Mutating a minibinder against a Halolamina Tat signal sequence protein

Target, the Tat (twin-arginine translocation) pathway signal sequence protein from Halolamina: MERRTFLTGAAGALTMIAGCVGSNPETPDDGPAASETPTATPASPTITARSLEPRQDCEEPGSATIAAAGATVTVDGCIVGKNGCMVASLVSATYDADADELAVRVATRDESDEDEACTQQLVNRGYTVTVEFDGGLPGTTTVTHDGVDGEQQVAQSETGG

Starting minibinder, 90 residues: NYEDYLSRYEFKYYMDESLYYLEYYLDEYNADEDVYQNYYYIRRQYYRQKRRGGFGSRRERRMIYRLLQLLFEQFYDRYGVDLDYIVYNQ

Co-folded model of the target and the binder:
Amino acid sequence: MERRTFLTGAAGALTMIAGCVGSNPETPDDGPAASETPTATPASPTITARSLEPRQDCEEPGSATIAAAGATVTVDGCIVGKNGCMVASLVSATYDADADELAVRVATRDESDEDEACTQQLVNRGYTVTVEFDGGLPGTTTVTHDGVDGEQQVAQSETGG
Amino acid sequence: NYEDYLSRYEFKYYMDESLYYLEYYLDEYNADEDVYQNYYYIRRQYYRQKRRGGFGSRRERRMIYRLLQLLFEQFYDRYGVDLDYIVYNQ
């Protein structure tokens, strides 16, 4: 028995049709007299990837540095953990097209196992957040830490060009 | 209203007094090592900002103040002494 479902269903997933049926956004008469291709350069940036990686210990807690290059926004930050089991965690990295703003939110998260004792010492947790874009960079980037002193915006920078 | 004393001058005064009384009471109560390390951590952050000649931004001062409050809570929970009250009533 051939694997009918195997090929028929999957192959039909193609492409092809998905694009064809775009409902035209407007009146049916669309013989638009508009003479030229709209210059719909990507109207808004779109995030294609986001990640957080730990960085070696940092000395200046409650701080972050924002850099932009190519299609990437990079945030190097330092967040305070209330005990030795706390690690930096990316809560969110979201782009608001109306504000043309990337908002990066980093918090501390308890990474202990249930049986693990945590040193009750304050710790610095360095991190690097990388956010990759298609269609341009956000005009502004903000970084918020949600740690020992609650939610605080620790950095803001223009990142668009 | 201590949240409002984030001015550089008021922050300096409060931190100097707090670190002075902490050093005394940590020794008096033979505090645990982690409590001593938290004192040194906070002192280090304060002196870093002090060396920069401005005690940091308002946000940075608020963070250091909050860390100090956590240490005062830790000290009270373990040793029964309300250091925040003692410092505030100088």
């Amino acid at each position: 028995m051939e694997r009918r479902t195997f090929l028929t269903g999957a192959a039909g997933a193609l492409t092809m049709i998905a694009g064809c049926v775009g409902s035209n956004p407007e009146t049916p008469d669309d013989g638009p007299a508009a003479s030229e291709t709209p210059t719909a350069t990507p109207a808004s940036p779109t995030i294609t990837a986001r990640s957080l990686e730990p960085r070696q210990d940092c000395e200046e807690p409650g701080s972050a540095t924002i850099a932009a290059a190519g299609a990437t926004v990079t945030v190097d930050g330092c967040i305070v953990g209330k005990n030795g089991c706390m690690v930096a965690s990316l809560v969110s990295a979201t782009y608001d097209a109306d504000a043309d703003e990337l908002a990066v939110r980093v918090a501390t998260r308890d990474e202990s196992d249930e049986d693990e004792a945590c040193t009750q010492q304050l710790v610095n947790r360095g991190y690097t957040v990388t956010v990759e874009f298609d269609g341009g960079l956000p005009g502004t980037t903000t970084v918020t830490h949600d740690g020992v002193d609650g939610e605080q915006q620790v950095a803001q920078s223009e990142t668009g060009g | 209203n201590y949240e409002d004393y984030l001015s550089r001058y008021e922050f300096k005064y409060y931190m100097d007094e707090s670190l002075y009384y902490l050093e005394y009471y940590l020794d008096e109560y033979n505090a645990d090592e982690d409590v001593y390390q938290n004192y040194y951590y906070i002192r280090r952050q304060y002196y870093r900002q002090k060396r920069r000649g401005g005690f940091g931004s308002r946000r940075e001062r608020r963070m250091i103040y909050r860390l100090l409050q956590l240490l005062f809570e830790q000290f009270y929970d373990r040793y029964g002494v309300d250091l925040d009250y003692i410092v505030y009533n100088q």

The site combines strands and loops of the target. It offers nonpolar side chains at P61, V80, L122 and V148, amides at Q120, Q121 and N124, and acids at E59, E60 and D149. The binder meets it with helices 3 and 4. All structures and outcomes here come from computer prediction, and none from an experiment. Each candidate is made from the running best, initially the starting design, and compared with it.

Binder M63, on helix 4, rests against target P61 and D149. What does M63V do? The candidate is predicted to bind far worse and is set aside. The model cannot place it on the target with confidence. Valine is shorter and branches near the backbone, so it probably lacks methionine's reach and suits the helix less well.

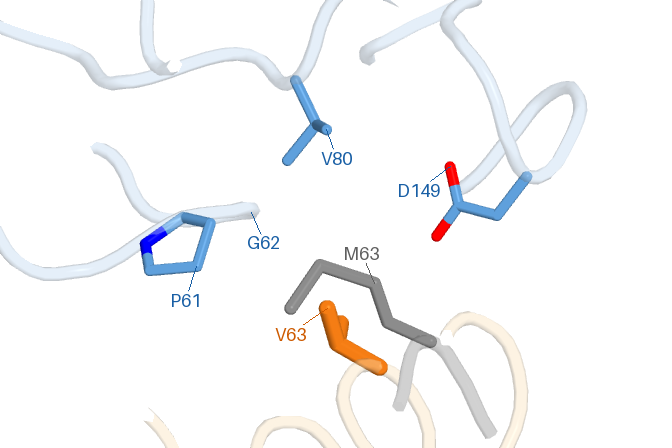
M63V near target P61, G62, V80 and D149, with the old side chain gray, the new one orange and target residues blue. Each close-up shows one of several predicted models, with close polar atoms joined by dashes; the text follows the consensus of the predictions, so the two can differ.

On helix 3, binder Q37 lies against target Q121. How does Q37A fare? It is predicted to bind better and becomes the running best. Alanine still touches Q121, which suggests that a methyl group is enough here. It also favors a helix and has no flexible chain to immobilize on binding.

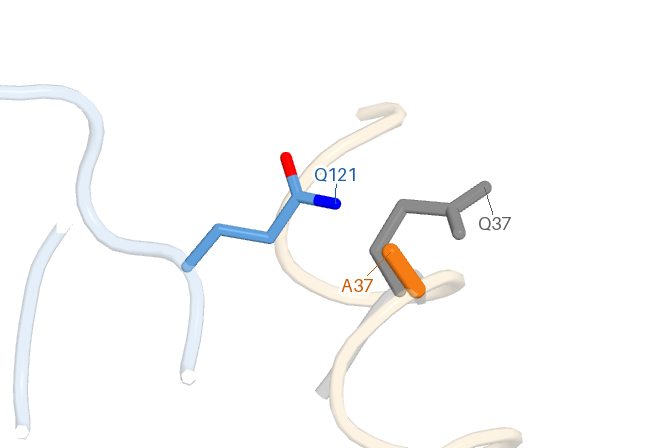
Q37A beside target Q121.

Binder D34, also on helix 3, contacts target Q120 and Q121. What follows from D34N? The mutation is predicted to stabilize the complex, and it joins Q37A in the running best. N34 keeps both contacts and adds a hydrogen bond to Q121. Asparagine is about the size of aspartate, but its neutral amide can donate a hydrogen bond, which may explain the gain.

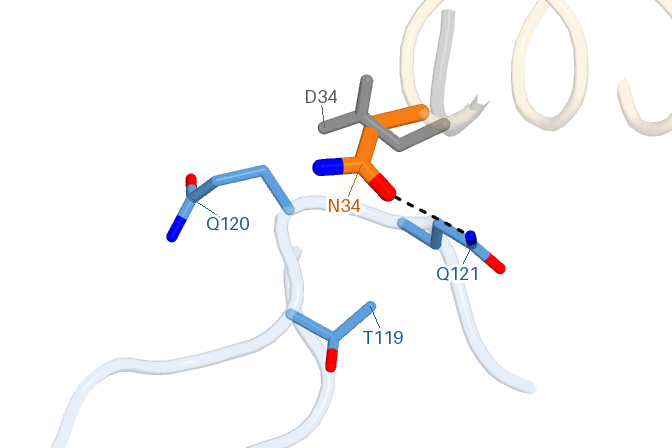
D34N with target T119, Q120 and Q121.

Binder R66, on helix 4, leans on target D149. What is the effect of R66N? This candidate is expected to be a weaker binder, so arginine stays. N66 still touches D149, and the contacts alone do not explain the drop. One possibility is that a long, positive side chain is useful near this acidic loop.

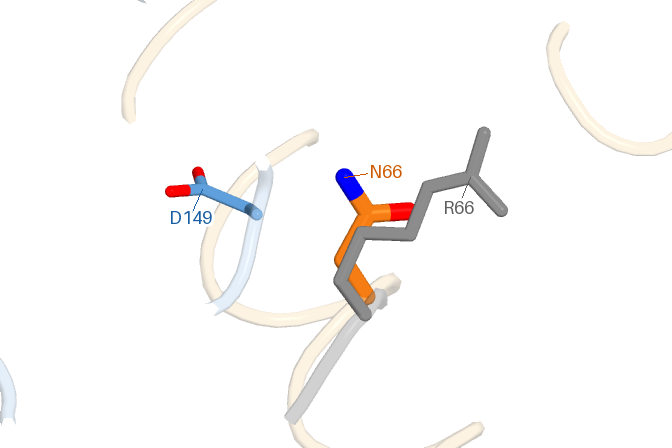
R66N next to target D149.

What happens when M63R puts arginine where the binder's methionine meets target P61 and D149? By the model, the candidate is far less likely to bind, and it is dropped. No reliable bound arrangement emerges. Although D149 could attract a positive charge, the space beside P61 seems to need a nonpolar chain.

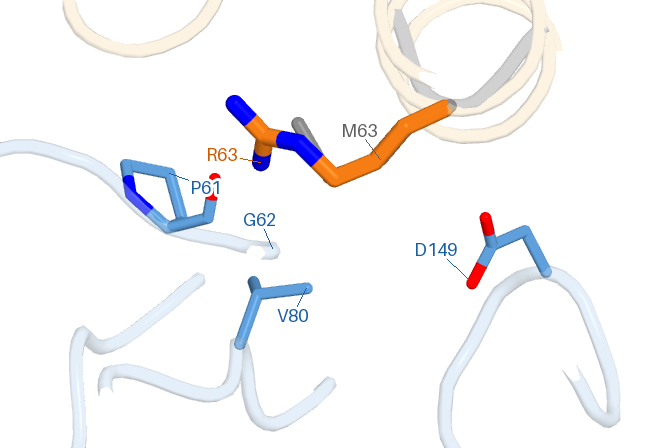
M63R laid onto the earlier design's pose, with target P61, G62, V80 and D149.

Binder I42, on helix 3, sits against target L122. How does its isomer compare, in I42L? The mutation is predicted to destabilize the complex greatly and is not kept. L42 has no lasting contact with the target, and the binder shifts, separating its Y41 from target V80 and its L67 from target V148. Moving a single branch apparently disturbs the fit of the whole nonpolar cluster.

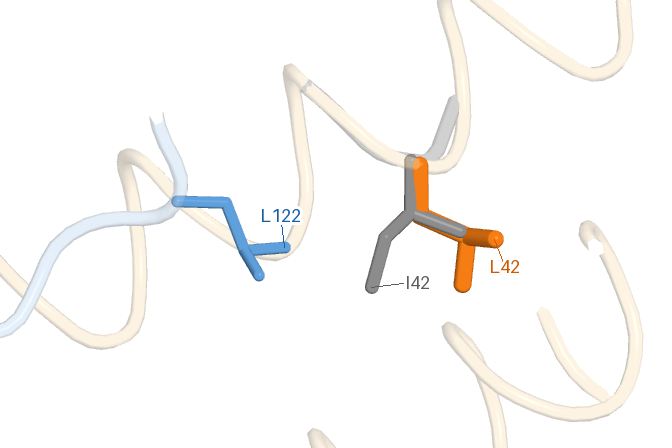
I42L beside target L122.

Binder L70, on helix 4, touches target V148. What comes of L70H? The candidate is expected to be a far weaker binder, and leucine is retained. Its position on the target becomes uncertain. A flat, polar imidazole is probably a poor partner for valine, which has no side-chain group for hydrogen bonding.

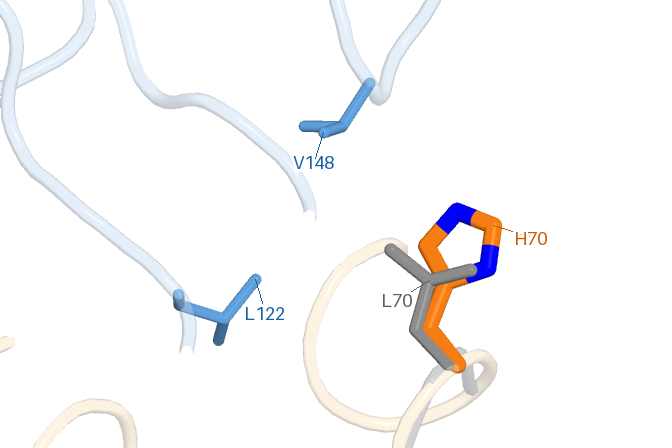
L70H overlaid on the earlier design's pose, near target L122 and V148.

Lysine, like methionine, is long and unbranched. How does M63K fare at the binder's contact with target P61 and D149? It is predicted to bind far worse, leaving the running best unchanged. The model finds no convincing placement for it. Taken with valine and arginine, this suggests that position 63 needs length and nonpolar character together.

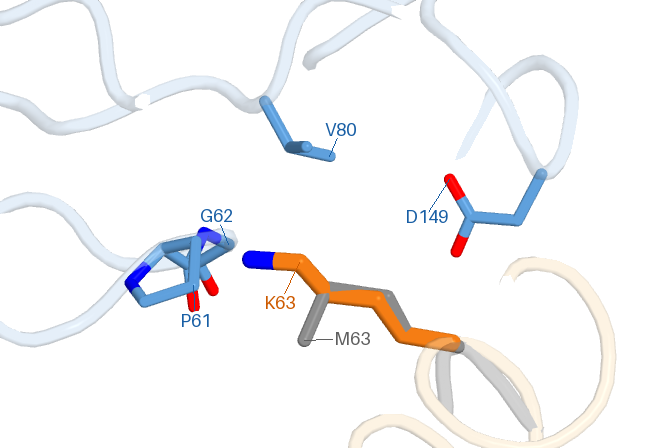
M63K laid onto the earlier design's pose, among target P61, G62, V80 and D149.

In the running best, Y41 on helix 3 contacts target V80, L122 and N124, and forms a hydrogen bond with N124. What does Y41L do? By the model, binding becomes far less likely, so tyrosine stays. The modelled complex is too uncertain to show new contacts. Leucine has neither the broad ring nor the hydroxyl, and either loss could matter.

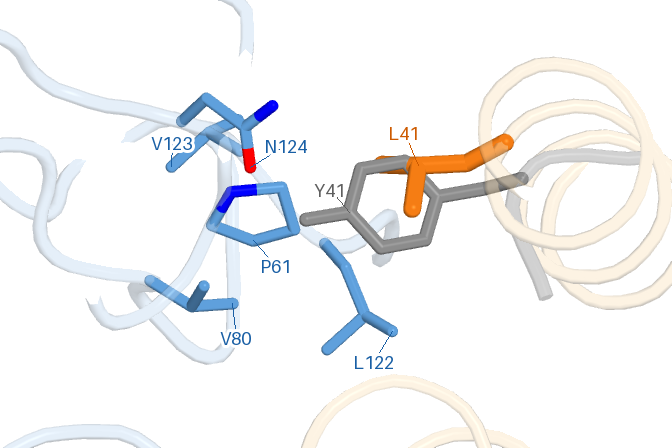
Y41L with target P61, V80, L122, V123 and N124.

Binder A37 rests on target Q121. What if A37N places an amide there? The mutation is predicted to destabilize the complex severely and is discarded. N37 touches Q121 and forms a hydrogen bond with it, but binder N34 loses its own bond to Q121 and its contact with target Q120. Binder R48 also parts from target E60. The two asparagines may compete for one partner, so that the new bond costs more than it brings.

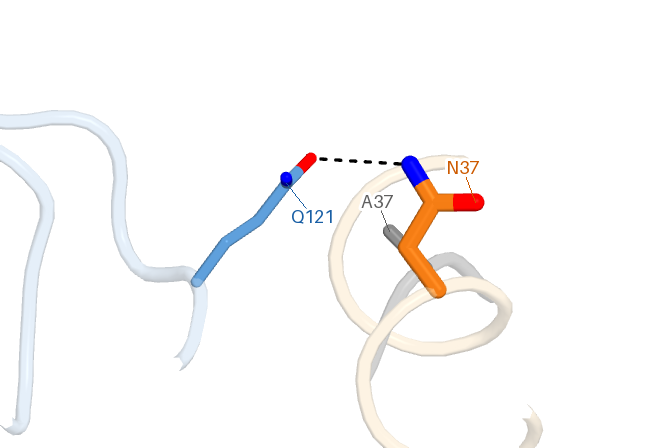
A37N beside target Q121.

And what of A37G, which removes the binder's methyl group next to target Q121? This candidate is predicted to bind worse, and alanine remains. Glycine only grazes Q121. The thinner contact and glycine's tendency to loosen helices are both plausible causes.

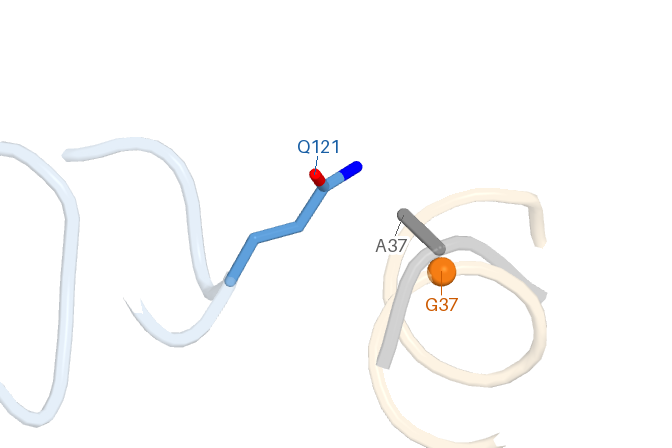
A37G next to target Q121.

Binder L67, on helix 4, nestles among target V80, L122 and V148. How does L67F turn out? It is expected to be a much weaker binder and is not carried forward. F67 reaches the same residues, but binder N38 and I42 no longer press against target L122, and binder Y41 loses target V80. The larger ring probably crowds the cluster and displaces its neighbors on helix 3.

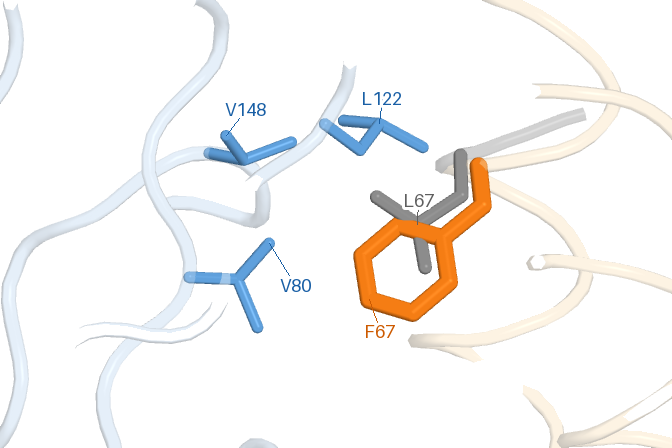
L67F among target V80, L122 and V148.

Binder R52, on helix 3, forms a salt bridge with target E60. What does R52K mean for the complex? Predicted binding is about the same, and the running best keeps arginine. Lysine makes the same salt bridge, so the positive charge seems to matter more than the group that carries it.

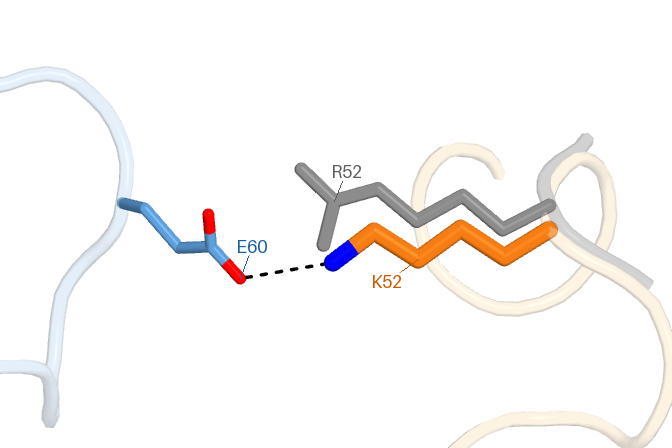
R52K with target E60.

How does I42F, an aromatic ring at the binder's contact with target L122, compare with isoleucine? It is predicted to bind far worse and is set aside. The model settles on no dependable pose. The ring may be too bulky, and together with the leucine result this points to a need for isoleucine's particular shape.

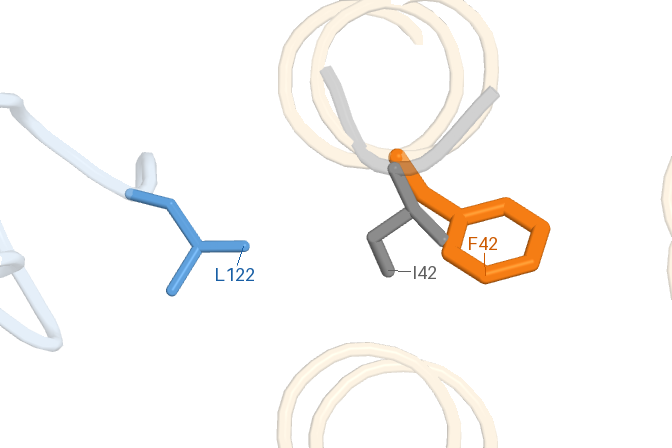
I42F overlaid on the earlier design's pose, beside target L122.

Binder Y2, on helix 1, makes no consistent contact with the target. What is the result of Y2F? The candidate is expected to bind about equally well and is not adopted. F2 makes no lasting contact either, so the missing hydroxyl presumably has little bearing on the interface.

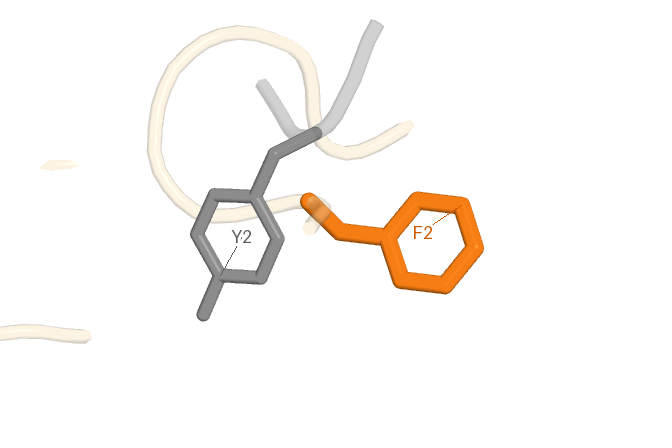
Y2F, with no target residue near enough to draw.

What does R66K do where the binder's arginine meets target D149? The predicted stability of the complex is essentially unchanged, so R66 stays. K66 still touches D149, and binder R62 gains a hydrogen bond to that residue's backbone. Since lysine is tolerated and asparagine is less so, length, positive charge or both probably count here.

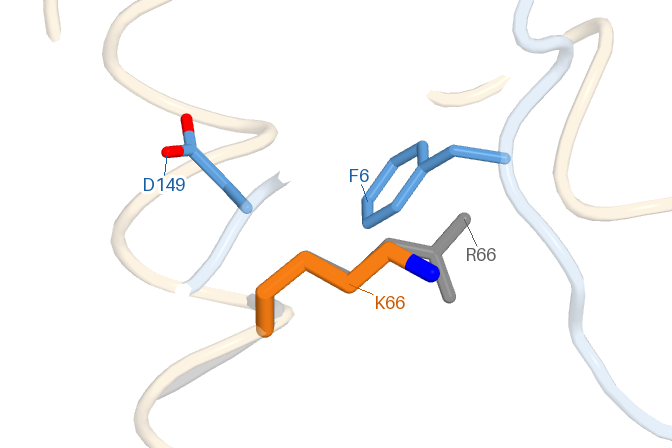
R66K with target F6 and D149, the old binder laid onto the new pose.

The best design overall carries D34N+Q37A and is predicted to bind far better than the start, with a confidently modelled interface: NYEDYLSRYEFKYYMDESLYYLEYYLDEYNADENVYANYYYIRRQYYRQKRRGGFGSRRERRMIYRLLQLLFEQFYDRYGVDLDYIVYNQ

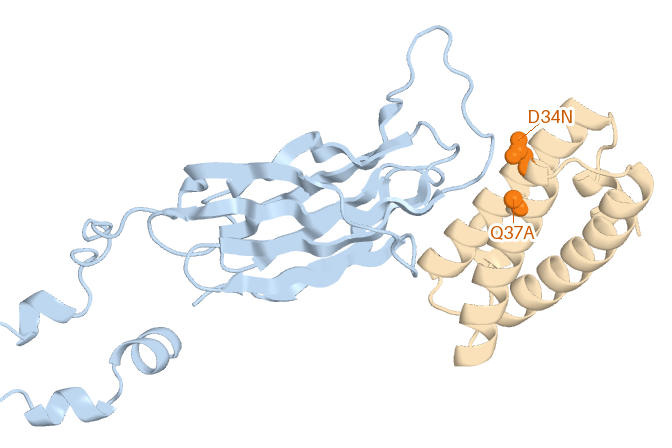
The final complex, with the target pale blue, the binder pale orange and the side chains that differ from the start as orange spheres.

The predictions favor a closely fitted nonpolar core over target P61, V80, L122 and V148. On the binder, that means tyrosine at 41, which also forms a hydrogen bond with target N124, isoleucine at 42, methionine at 63, and leucines at 67 and 70. Every replacement tried at these positions brings a large predicted loss.

Along the target's Q120 to L122 loop, they favor a neutral amide at binder position 34 and a small, helix-forming alanine at 37. Binder N38 forms hydrogen bonds with this loop's backbone, though no candidate tests it. Facing target E60 and D149, binder positions 52 and 66 suit long, positive side chains, with arginine and lysine about equal.

By the model, the things to avoid are charged or polar replacements in the core, changes to its bulk or branching, asparagine or glycine at 37, and a short, neutral amide at 66.